# Binding the strands and loops of ribosomal protein uL18

The site on bacterial large ribosomal subunit protein uL18 posed a mixed chemical problem. Tyrosine rings and an exposed leucine offered nonpolar surface, but they lay among polar loops and positively charged side chains, and covering polar groups without giving them partners costs energy. Every structure and binding effect described here was computed, not measured.

Target sequence: MRDKKKRKEELSEKRKKRVREKVKGNSLKPRLTVYKSLNHIYAQLIDDEEQSTLLGASSLSPEIRKSLNDKQNKTQISKTVGNYVAKLAKEKGIILVVFDRNRYRYHGRIRSLAEGAREGGLKF

Starting minibinder, 86 residues: EELKSGKMKFDTINQTIELEYKVDEKGNIYPTKVTLELKGEKAELKWENGEVVKEVNVEGMSRDEKMQAFFMILDEFLEEYKKENQ

The predicted pose of the binder on its target:
Amino acid sequence: MRDKKKRKEELSEKRKKRVREKVKGNSLKPRLTVYKSLNHIYAQLIDDEEQSTLLGASSLSPEIRKSLNDKQNKTQISKTVGNYVAKLAKEKGIILVVFDRNRYRYHGRIRSLAEGAREGGLKF
Amino acid sequence: EELKSGKMKFDTINQTIELEYKVDEKGNIYPTKVTLELKGEKAELKWENGEVVKEVNVEGMSRDEKMQAFFMILDEFLEEYKKENQ
Repeated sequence: MRDKKKRKEELSEKRKKRVREKVKGNSLKPRLTVYKSLNHIYAQLIDDEEQSTLLGASSLSPEIRKSLNDKQNKTQISKTVGNYVAKLAKEKGIILVVFDRNRYRYHGRIRSLAEGAREGGLKF
Repeated sequence: EELKSGKMKFDTINQTIELEYKVDEKGNIYPTKVTLELKGEKAELKWENGEVVKEVNVEGMSRDEKMQAFFMILDEFLEEYKKENQ
């Protein structure tokens, strides 16, 4: 009992520490982070020093939903989300960001979102 | 008549997601005011009136892992909503 609880706590602390040591952003160079689910992809610009979300976009955004058809694949949609988040960022005067792929590999939908963001004008 | 709106907000400090919505012109979706938030070691998705519709245990997860769980149960909710209402 005691050893199992202690081990569980140690593993949890390692995960938190690893996450903390990864990517950080601020209001001048925010962190562009991505999350994906089976059917959707989400991108957020985060100010880690203020601990707030500056803006976000996703495959749920009406502007993106309006342009979809049943034949578009998730990679194409992800690129569109990247372009849209870049558009929103530019409207707020944000050009430089730090890309945070979380634990996802840099390929597929994650890569496509990043490429879309670069095409839309973000630098990272 | 066309619906549109949208609005999705999340708070990295309190780890909450608020989703209003609508859409259509065959982009469907609809909900209108659900939240995902932490209640102890559980992530809960609930309607504005407090009715909990989904929950998942997030014990031991990091901040990013918890956010991932939030988006996962949101995705499941939207799929179920679609099957029942669209």

A script chose the substitutions. Each candidate was built on the best design so far, called the parent, and compared with it.

## 1. Phe10Ile + Glu65Phe

Phe10, on the binder's first strand, packed against target Gln44 and made a backbone hydrogen bond to target Thr53. Glu65, in the binder's helix, grazed target Arg103. The binder bearing both substitutions was predicted to engage the target far more tightly than the parent, and it became the new parent.

Ile10 packed against target Tyr42 and Gln44, and its backbone bond moved to Gln44. Phe65 found no steady partner. Binder Thr12 reached target Tyr35 and binder Asp64 formed a salt bridge with target Arg103, although binder Met67, Gln68 and Asp75 lost some contacts. The smaller, branched isoleucine may have seated the strand better, but neither substitution was tested alone.

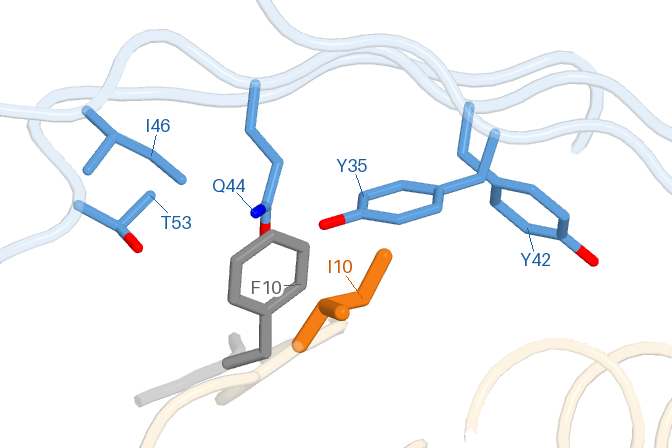
Phe10Ile near target Tyr35, Tyr42, Gln44 and Thr53, with the old side chain gray, the new one orange and target residues blue. Only one of the repeated predictions is pictured each time, with dashes for its possible hydrogen bonds; the discussion ignores those that don't recur across predictions.

## 2. Glu37Arg + Met72Asp

Neither Glu37, on the binder's third strand, nor Met72, in its helix, touched the target steadily. The pair was predicted to make a better binder and was carried forward.

Arg37 stayed out of contact, while Asp72 brushed target Lys36 and Ser37. Binder Gln68 regained a hydrogen bond to the backbone of target Lys36, and binder Asp75 gained packing against target Ser37 and a hydrogen bond to target Asn39. A carboxylate may have suited this polar, basic edge better than methionine.

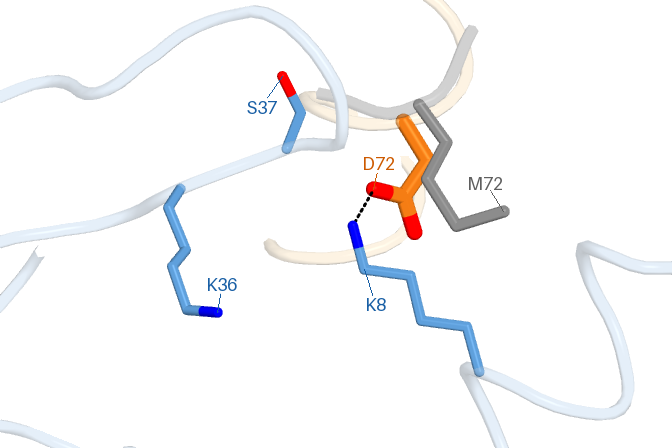
Met72Asp with target Lys8, Lys36 and Ser37.

## 3. Tyr21Met + Phe71Trp

Tyr21, in a binder loop, packed on target Leu60 and hydrogen-bonded to the backbone of target Leu60 and Ser61. Helix residue Phe71 lay against target Tyr35 and Tyr42. What followed from the substitutions was a severe predicted impairment of binding.

No reliable complex emerged. Methionine lacks tyrosine's hydroxyl, and tryptophan may have crowded the target's rings; either could have been responsible.

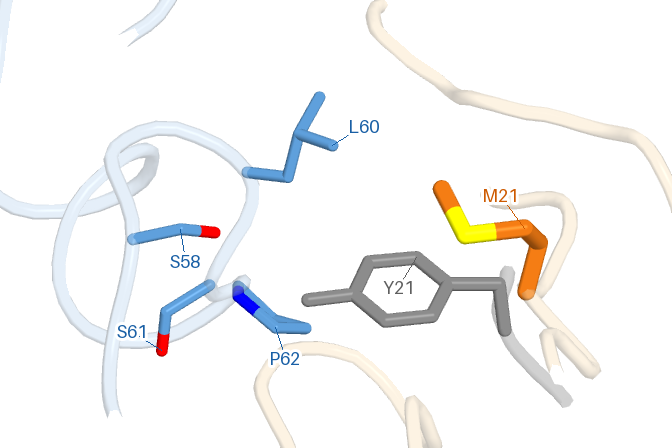
Tyr21Met with target Ser58, Leu60, Ser61 and Pro62.

## 4. Val56Leu + Ser62Leu + Phe65Leu + Gln68Asn

Binder Val56 and Ser62 had no steady target contacts, and Phe65 in this parent grazed target Arg103. Gln68 hydrogen-bonded to the backbone of target Lys36 and to target Tyr104, on which it also packed. The candidate was predicted to engage the target far less tightly than the parent.

Its placement was uncertain. Asparagine keeps the amide but is one carbon shorter, so it may have fallen short of Gln68's partners, though the other substitutions could also have contributed.

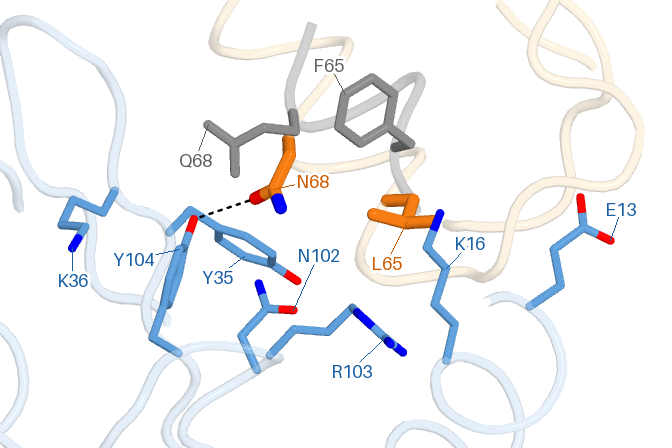
Gln68Asn and Phe65Leu with target Lys36, Arg103 and Tyr104.

## 5. Phe71Ile + Asp75Trp

Phe71 rested on target Tyr35 and Tyr42. One helical turn along, Asp75 hydrogen-bonded to target Ser37 and Asn39 and to the backbone of target Leu38 and Asn39. These substitutions were predicted to leave a much poorer binder.

The modelling settled on no clear arrangement. A bulky indole could hardly replace a small carboxylate accepting hydrogen bonds from a loop, and isoleucine, branched next to the backbone, may have suited the helix poorly.

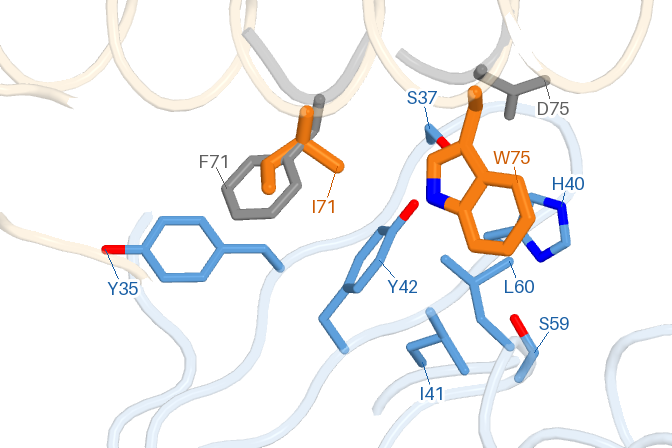
Asp75Trp and Phe71Ile, laid onto the parent's pose, with target Tyr35, Ser37 and Tyr42.

## 6. Leu19Tyr + Met61Leu

Leu19, on the binder's second strand, only skimmed target Leu60, and loop residue Met61 made no steady contact. The predicted consequence was a large loss of binding.

The candidate could not be placed reliably. Such sparse contacts did not explain this, although tyrosine may have disturbed the binder's own packing.

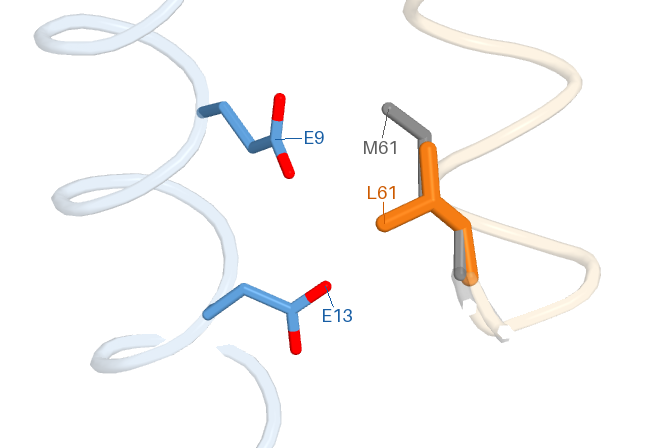
Met61Leu, laid onto the parent's pose, with target Glu9 and Glu13.

## 7. Asp75Glu + Glu76Arg

Binder Asp75 held the target loop from Ser37 to Asn39, while neighboring Glu76 had no steady partner. The binder bearing this pair was expected to hold the target much less tightly than the parent.

No trustworthy complex was found. Glutamate preserved the charge, but its extra carbon may have carried the carboxylate past the loop's donors. Arg76 also added positive charge near a basic target.

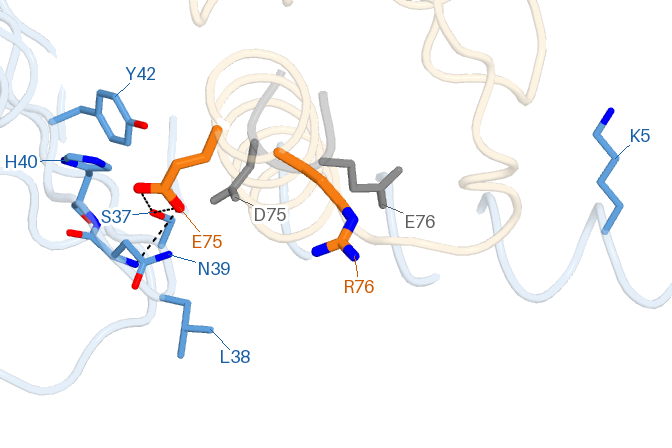
Asp75Glu and Glu76Arg with target Lys5, Ser37, Leu38 and Asn39.

## 8. Glu25Tyr + Ile73Met

Glu25, in a binder loop, brushed target Lys66, and helix residue Ile73 had no steady target contact. Against the parent, the pair was predicted to give a far weaker binder.

Its binding mode was unresolved. Removing a negative charge beside the lysine may have mattered, but so light a contact hardly explained the size of the loss.

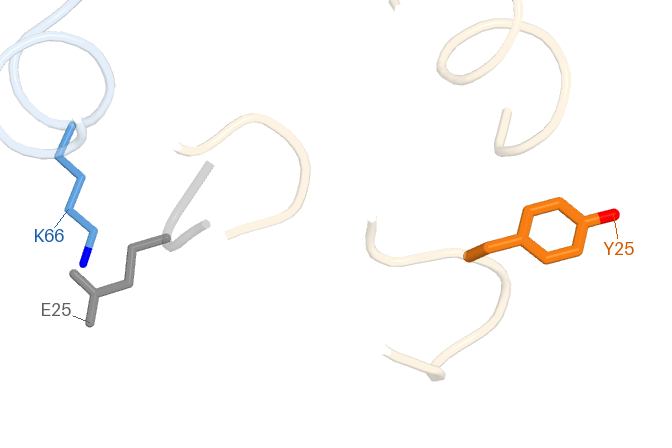
Glu25Tyr, laid onto the parent's pose, with target Lys66.

## 9. Gly6Leu + Glu25Trp + Gly27Asp + Val56Trp

In the binder's loops, Gly6 grazed target Pro62, Glu25 grazed target Lys66, and Gly27 made a backbone hydrogen bond to target Arg65. Val56 had no steady contact. Together the substitutions sharply impaired predicted binding.

No dependable pose resulted. Glycine permits backbone angles that other residues resist, so replacing both glycines may have distorted the loops. The acidic side chain at 25 was also removed again.

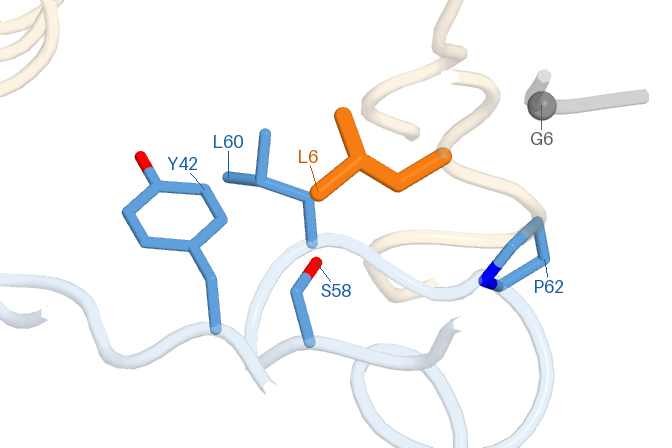
Gly6Leu, laid onto the parent's pose, with target Leu60 and Pro62.

## 10. Met8Leu + Asp64Glu + Phe65Glu + Asp72Arg

Met8, on the binder's first strand, packed on target Tyr42. In this parent, Asp64 and Phe65 lightly touched target Arg103, as Asp72 did target Lys36 and Ser37. The candidate was predicted to engage the target far more weakly than the parent.

Its position could not be established. Arg72 may have been repelled by target Lys36, but no substitution could be singled out.

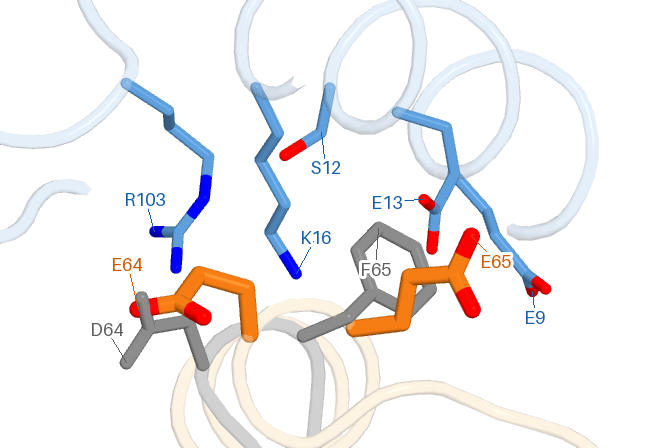
Asp64Glu and Phe65Glu, laid onto the parent's pose, with target Glu13, Lys16 and Arg103.

## 11. Val23Gln + Ile29Val

Binder loop residue Val23 packed against target Pro62 and Arg65, and Ile29 against target Leu60 and Arg65. The substitutions were predicted to leave a much poorer binder.

No convincing complex formed in the model. Making one side chain polar and shortening the other probably weakened the nonpolar cover over this patch.

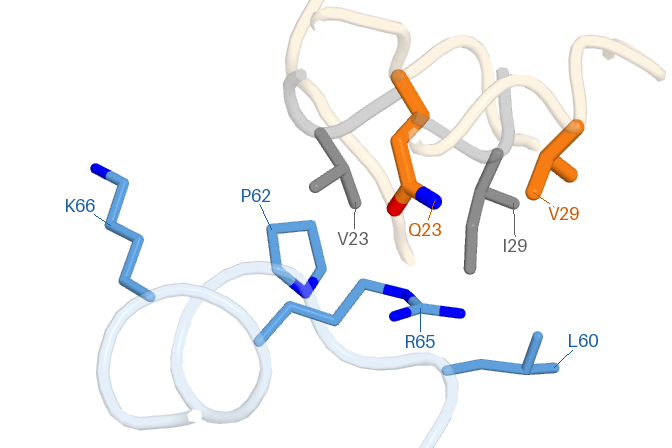
Val23Gln and Ile29Val with target Leu60, Pro62 and Arg65.

## 12. Phe71Thr + Leu78Gln

In the binder's helix, Phe71 contacted target Tyr35 and Tyr42, and Leu78 contacted target Leu60. What followed was a steep fall in predicted binding.

The pose was uncertain. Both substitutions brought polar groups to nonpolar contacts, where they would probably have shed water with little in return.

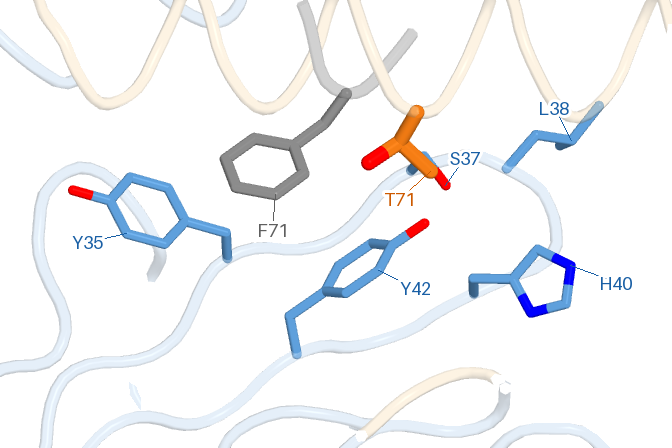
Phe71Thr, laid onto the parent's pose, with target Tyr35 and Tyr42.

## 13. Met8Leu + Phe71His

Binder Met8 and Phe71 both packed on target Tyr42, and Phe71 also met target Tyr35. The binder bearing this pair was predicted to engage the target much less tightly than the parent.

Leu8 and His71 kept those partners, but the binder shifted and its Asp75 lost the hydrogen bond to target Ser37. Histidine's polar ring or leucine's shorter reach may have unsettled the fit.

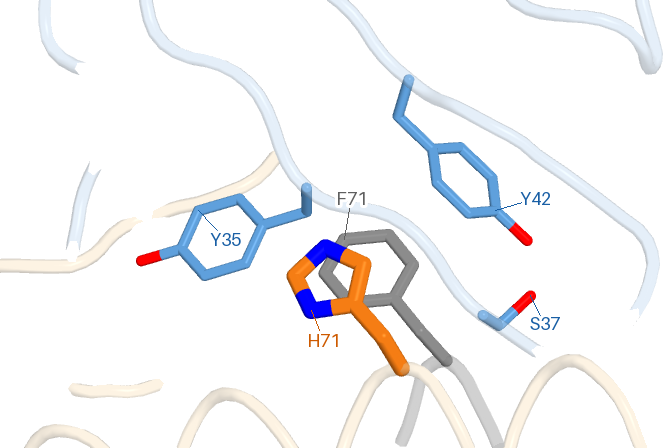
Phe71His with target Tyr35, Ser37 and Tyr42.

## 14. Asp24Glu + Phe65Met + Asp72Gln + Leu78Phe

Binder Asp24 skimmed target Lys66, Phe65 skimmed target Arg103, and Asp72 skimmed target Lys36 and Ser37. Leu78 packed on target Leu60. This set was expected to make a far poorer binder than the parent.

It yielded no reliable placement. Phenylalanine may have been too bulky against target Leu60, and the charge at 72 was also gone.

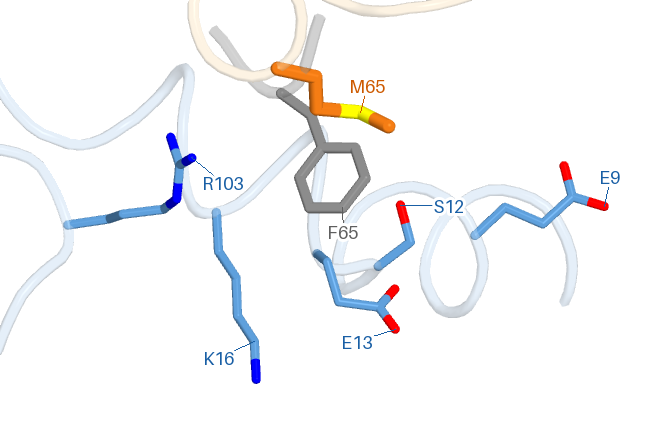
Phe65Met with target Glu13, Lys16 and Arg103.

## 15. Ile13Pro + Ile29Leu

In the binder's loops, Ile13 packed on target Gln51, and Ile29 on target Leu60 and Arg65. The modelled effect on binding was a large impairment.

No clear binding mode remained. Proline restricts the backbone and may have bent its loop, while leucine, though the same size as isoleucine, branches differently.

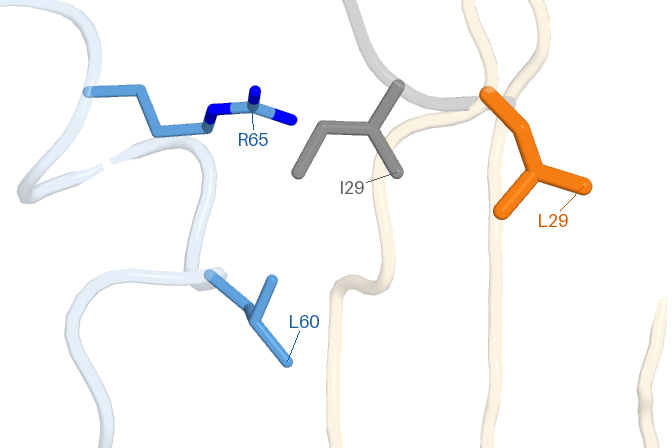
Ile29Leu with target Leu60 and Arg65.

## 16. Val23Ile + Met61Ala + Phe65Ser + Asp72Ala

Binder Val23 lay against target Pro62 and Arg65, and Met61 had no steady partner. Phe65 brushed target Arg103, and Asp72 brushed target Lys36 and Ser37. The candidate was predicted to bind far less tightly than the parent.

Ile23 and Ser65 kept their predecessors' contacts, while neither alanine touched the target steadily. Binder Asp75 lost its packing on target Ser37 and a hydrogen bond to target Asn39, both of which had arrived with the candidate that introduced Asp72. These modest differences did not fully explain the loss.

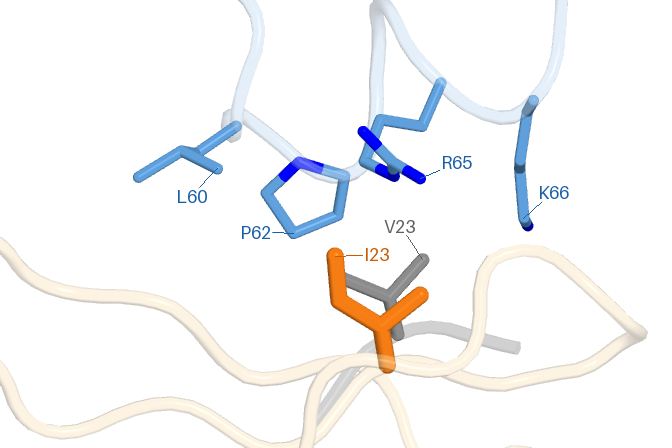
Val23Ile with target Leu60, Pro62 and Arg65.

## 17. Asp64Leu + Phe71Ile

Binder Asp64 grazed target Arg103, and Phe71 packed on target Tyr35 and Tyr42. The pair was predicted to leave a much weaker binder.

As with the earlier Ile71 candidate, no credible pose emerged. That pointed toward isoleucine's shape, though removing an acid near the arginine could also have hurt.

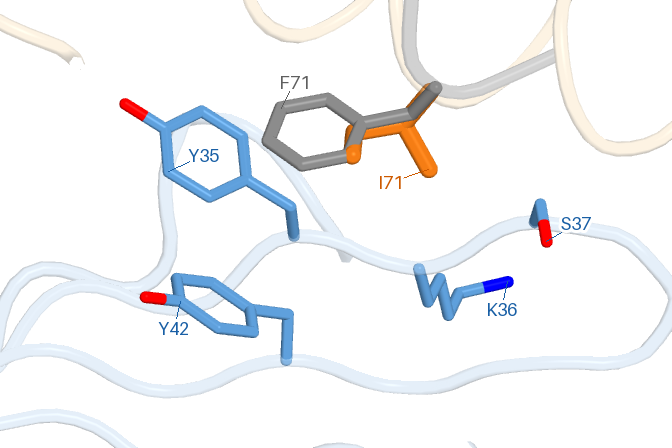
Phe71Ile with target Tyr35, Lys36, Ser37 and Tyr42.

## 18. Lys4Arg + Lys22Leu + Met61Lys + Phe71Leu

Binder Lys4 packed against the like-charged target Lys66, while loop residues Lys22 and Met61 had no steady contacts. Phe71 rested on target Tyr35 and Tyr42. What followed was an enhancement of predicted binding, and the candidate replaced the parent.

Leu71 kept both tyrosine contacts. Arg4 stayed near target Lys66 without packing on it, and Leu22 and Lys61 remained out of contact. Binder Ile10 gained packing on target Tyr35, as did binder Glu25 on target Lys66. Binder Asp75 lost the same contacts as in candidate 16, so their loss was not decisive by itself. Leucine is nonpolar, compact and comfortable in a helix, which may explain its fit, though the gain belonged to the whole set.

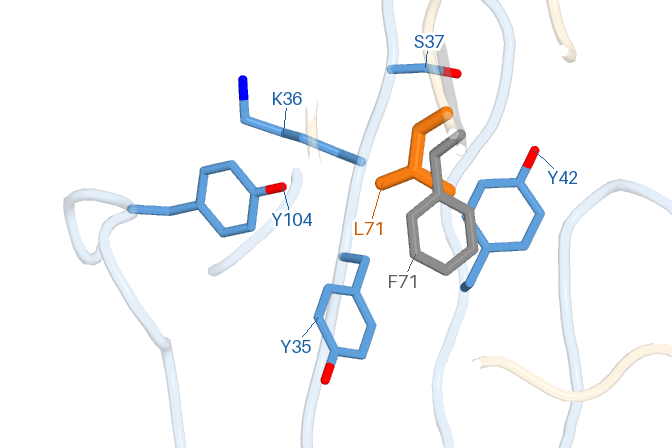
Phe71Leu with target Tyr35, Tyr42 and Tyr104.

## The resulting design and what the site favored

Candidate 18 was the best overall, with a confidently modelled interface and much stronger predicted binding than the start. It combined the substitutions of candidates 1, 2 and 18.

Final sequence: EELRSGKMKIDTINQTIELEYLVDEKGNIYPTKVTLRLKGEKAELKWENGEVVKEVNVEGKSRDFKMQAFLDILDEFLEEYKKENQ

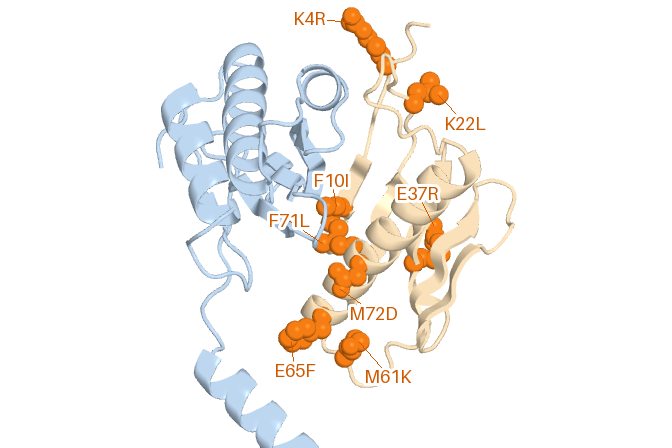
The whole final complex, with the target pale blue, the binder pale orange and side chains that differ from the start shown as orange spheres.

The predictions favored nonpolar side chains of moderate size over target Tyr35 and Tyr42, supplied by binder Met8, Ile10 and Leu71. Position 71 did not need a ring, but candidates with tryptophan, histidine, threonine or isoleucine there all fared badly. Binder Val23, Ile29 and Leu78 gave similar cover to the patch formed by target Leu60, Pro62 and Arg65.

Around these patches, the favored designs kept polar groups of the appropriate reach: binder Asp75 for the target's Ser37 to Asn39 loop, Gln68 for target Tyr104 and the Lys36 backbone, and Tyr21 for the backbone of target Leu60 and Ser61. They also kept binder Gly27 beside target Arg65, Asp72 near target Lys36, and Glu25, which finally formed a salt bridge with target Lys66.

Because substitutions always came in groups, the lessons for single positions remained inferences. With that caveat, the predictions argued against adding bulk or polarity at the nonpolar contacts, changing the length of the hydrogen-bonding side chains, replacing loop glycines, and removing acids beside the target's lysines.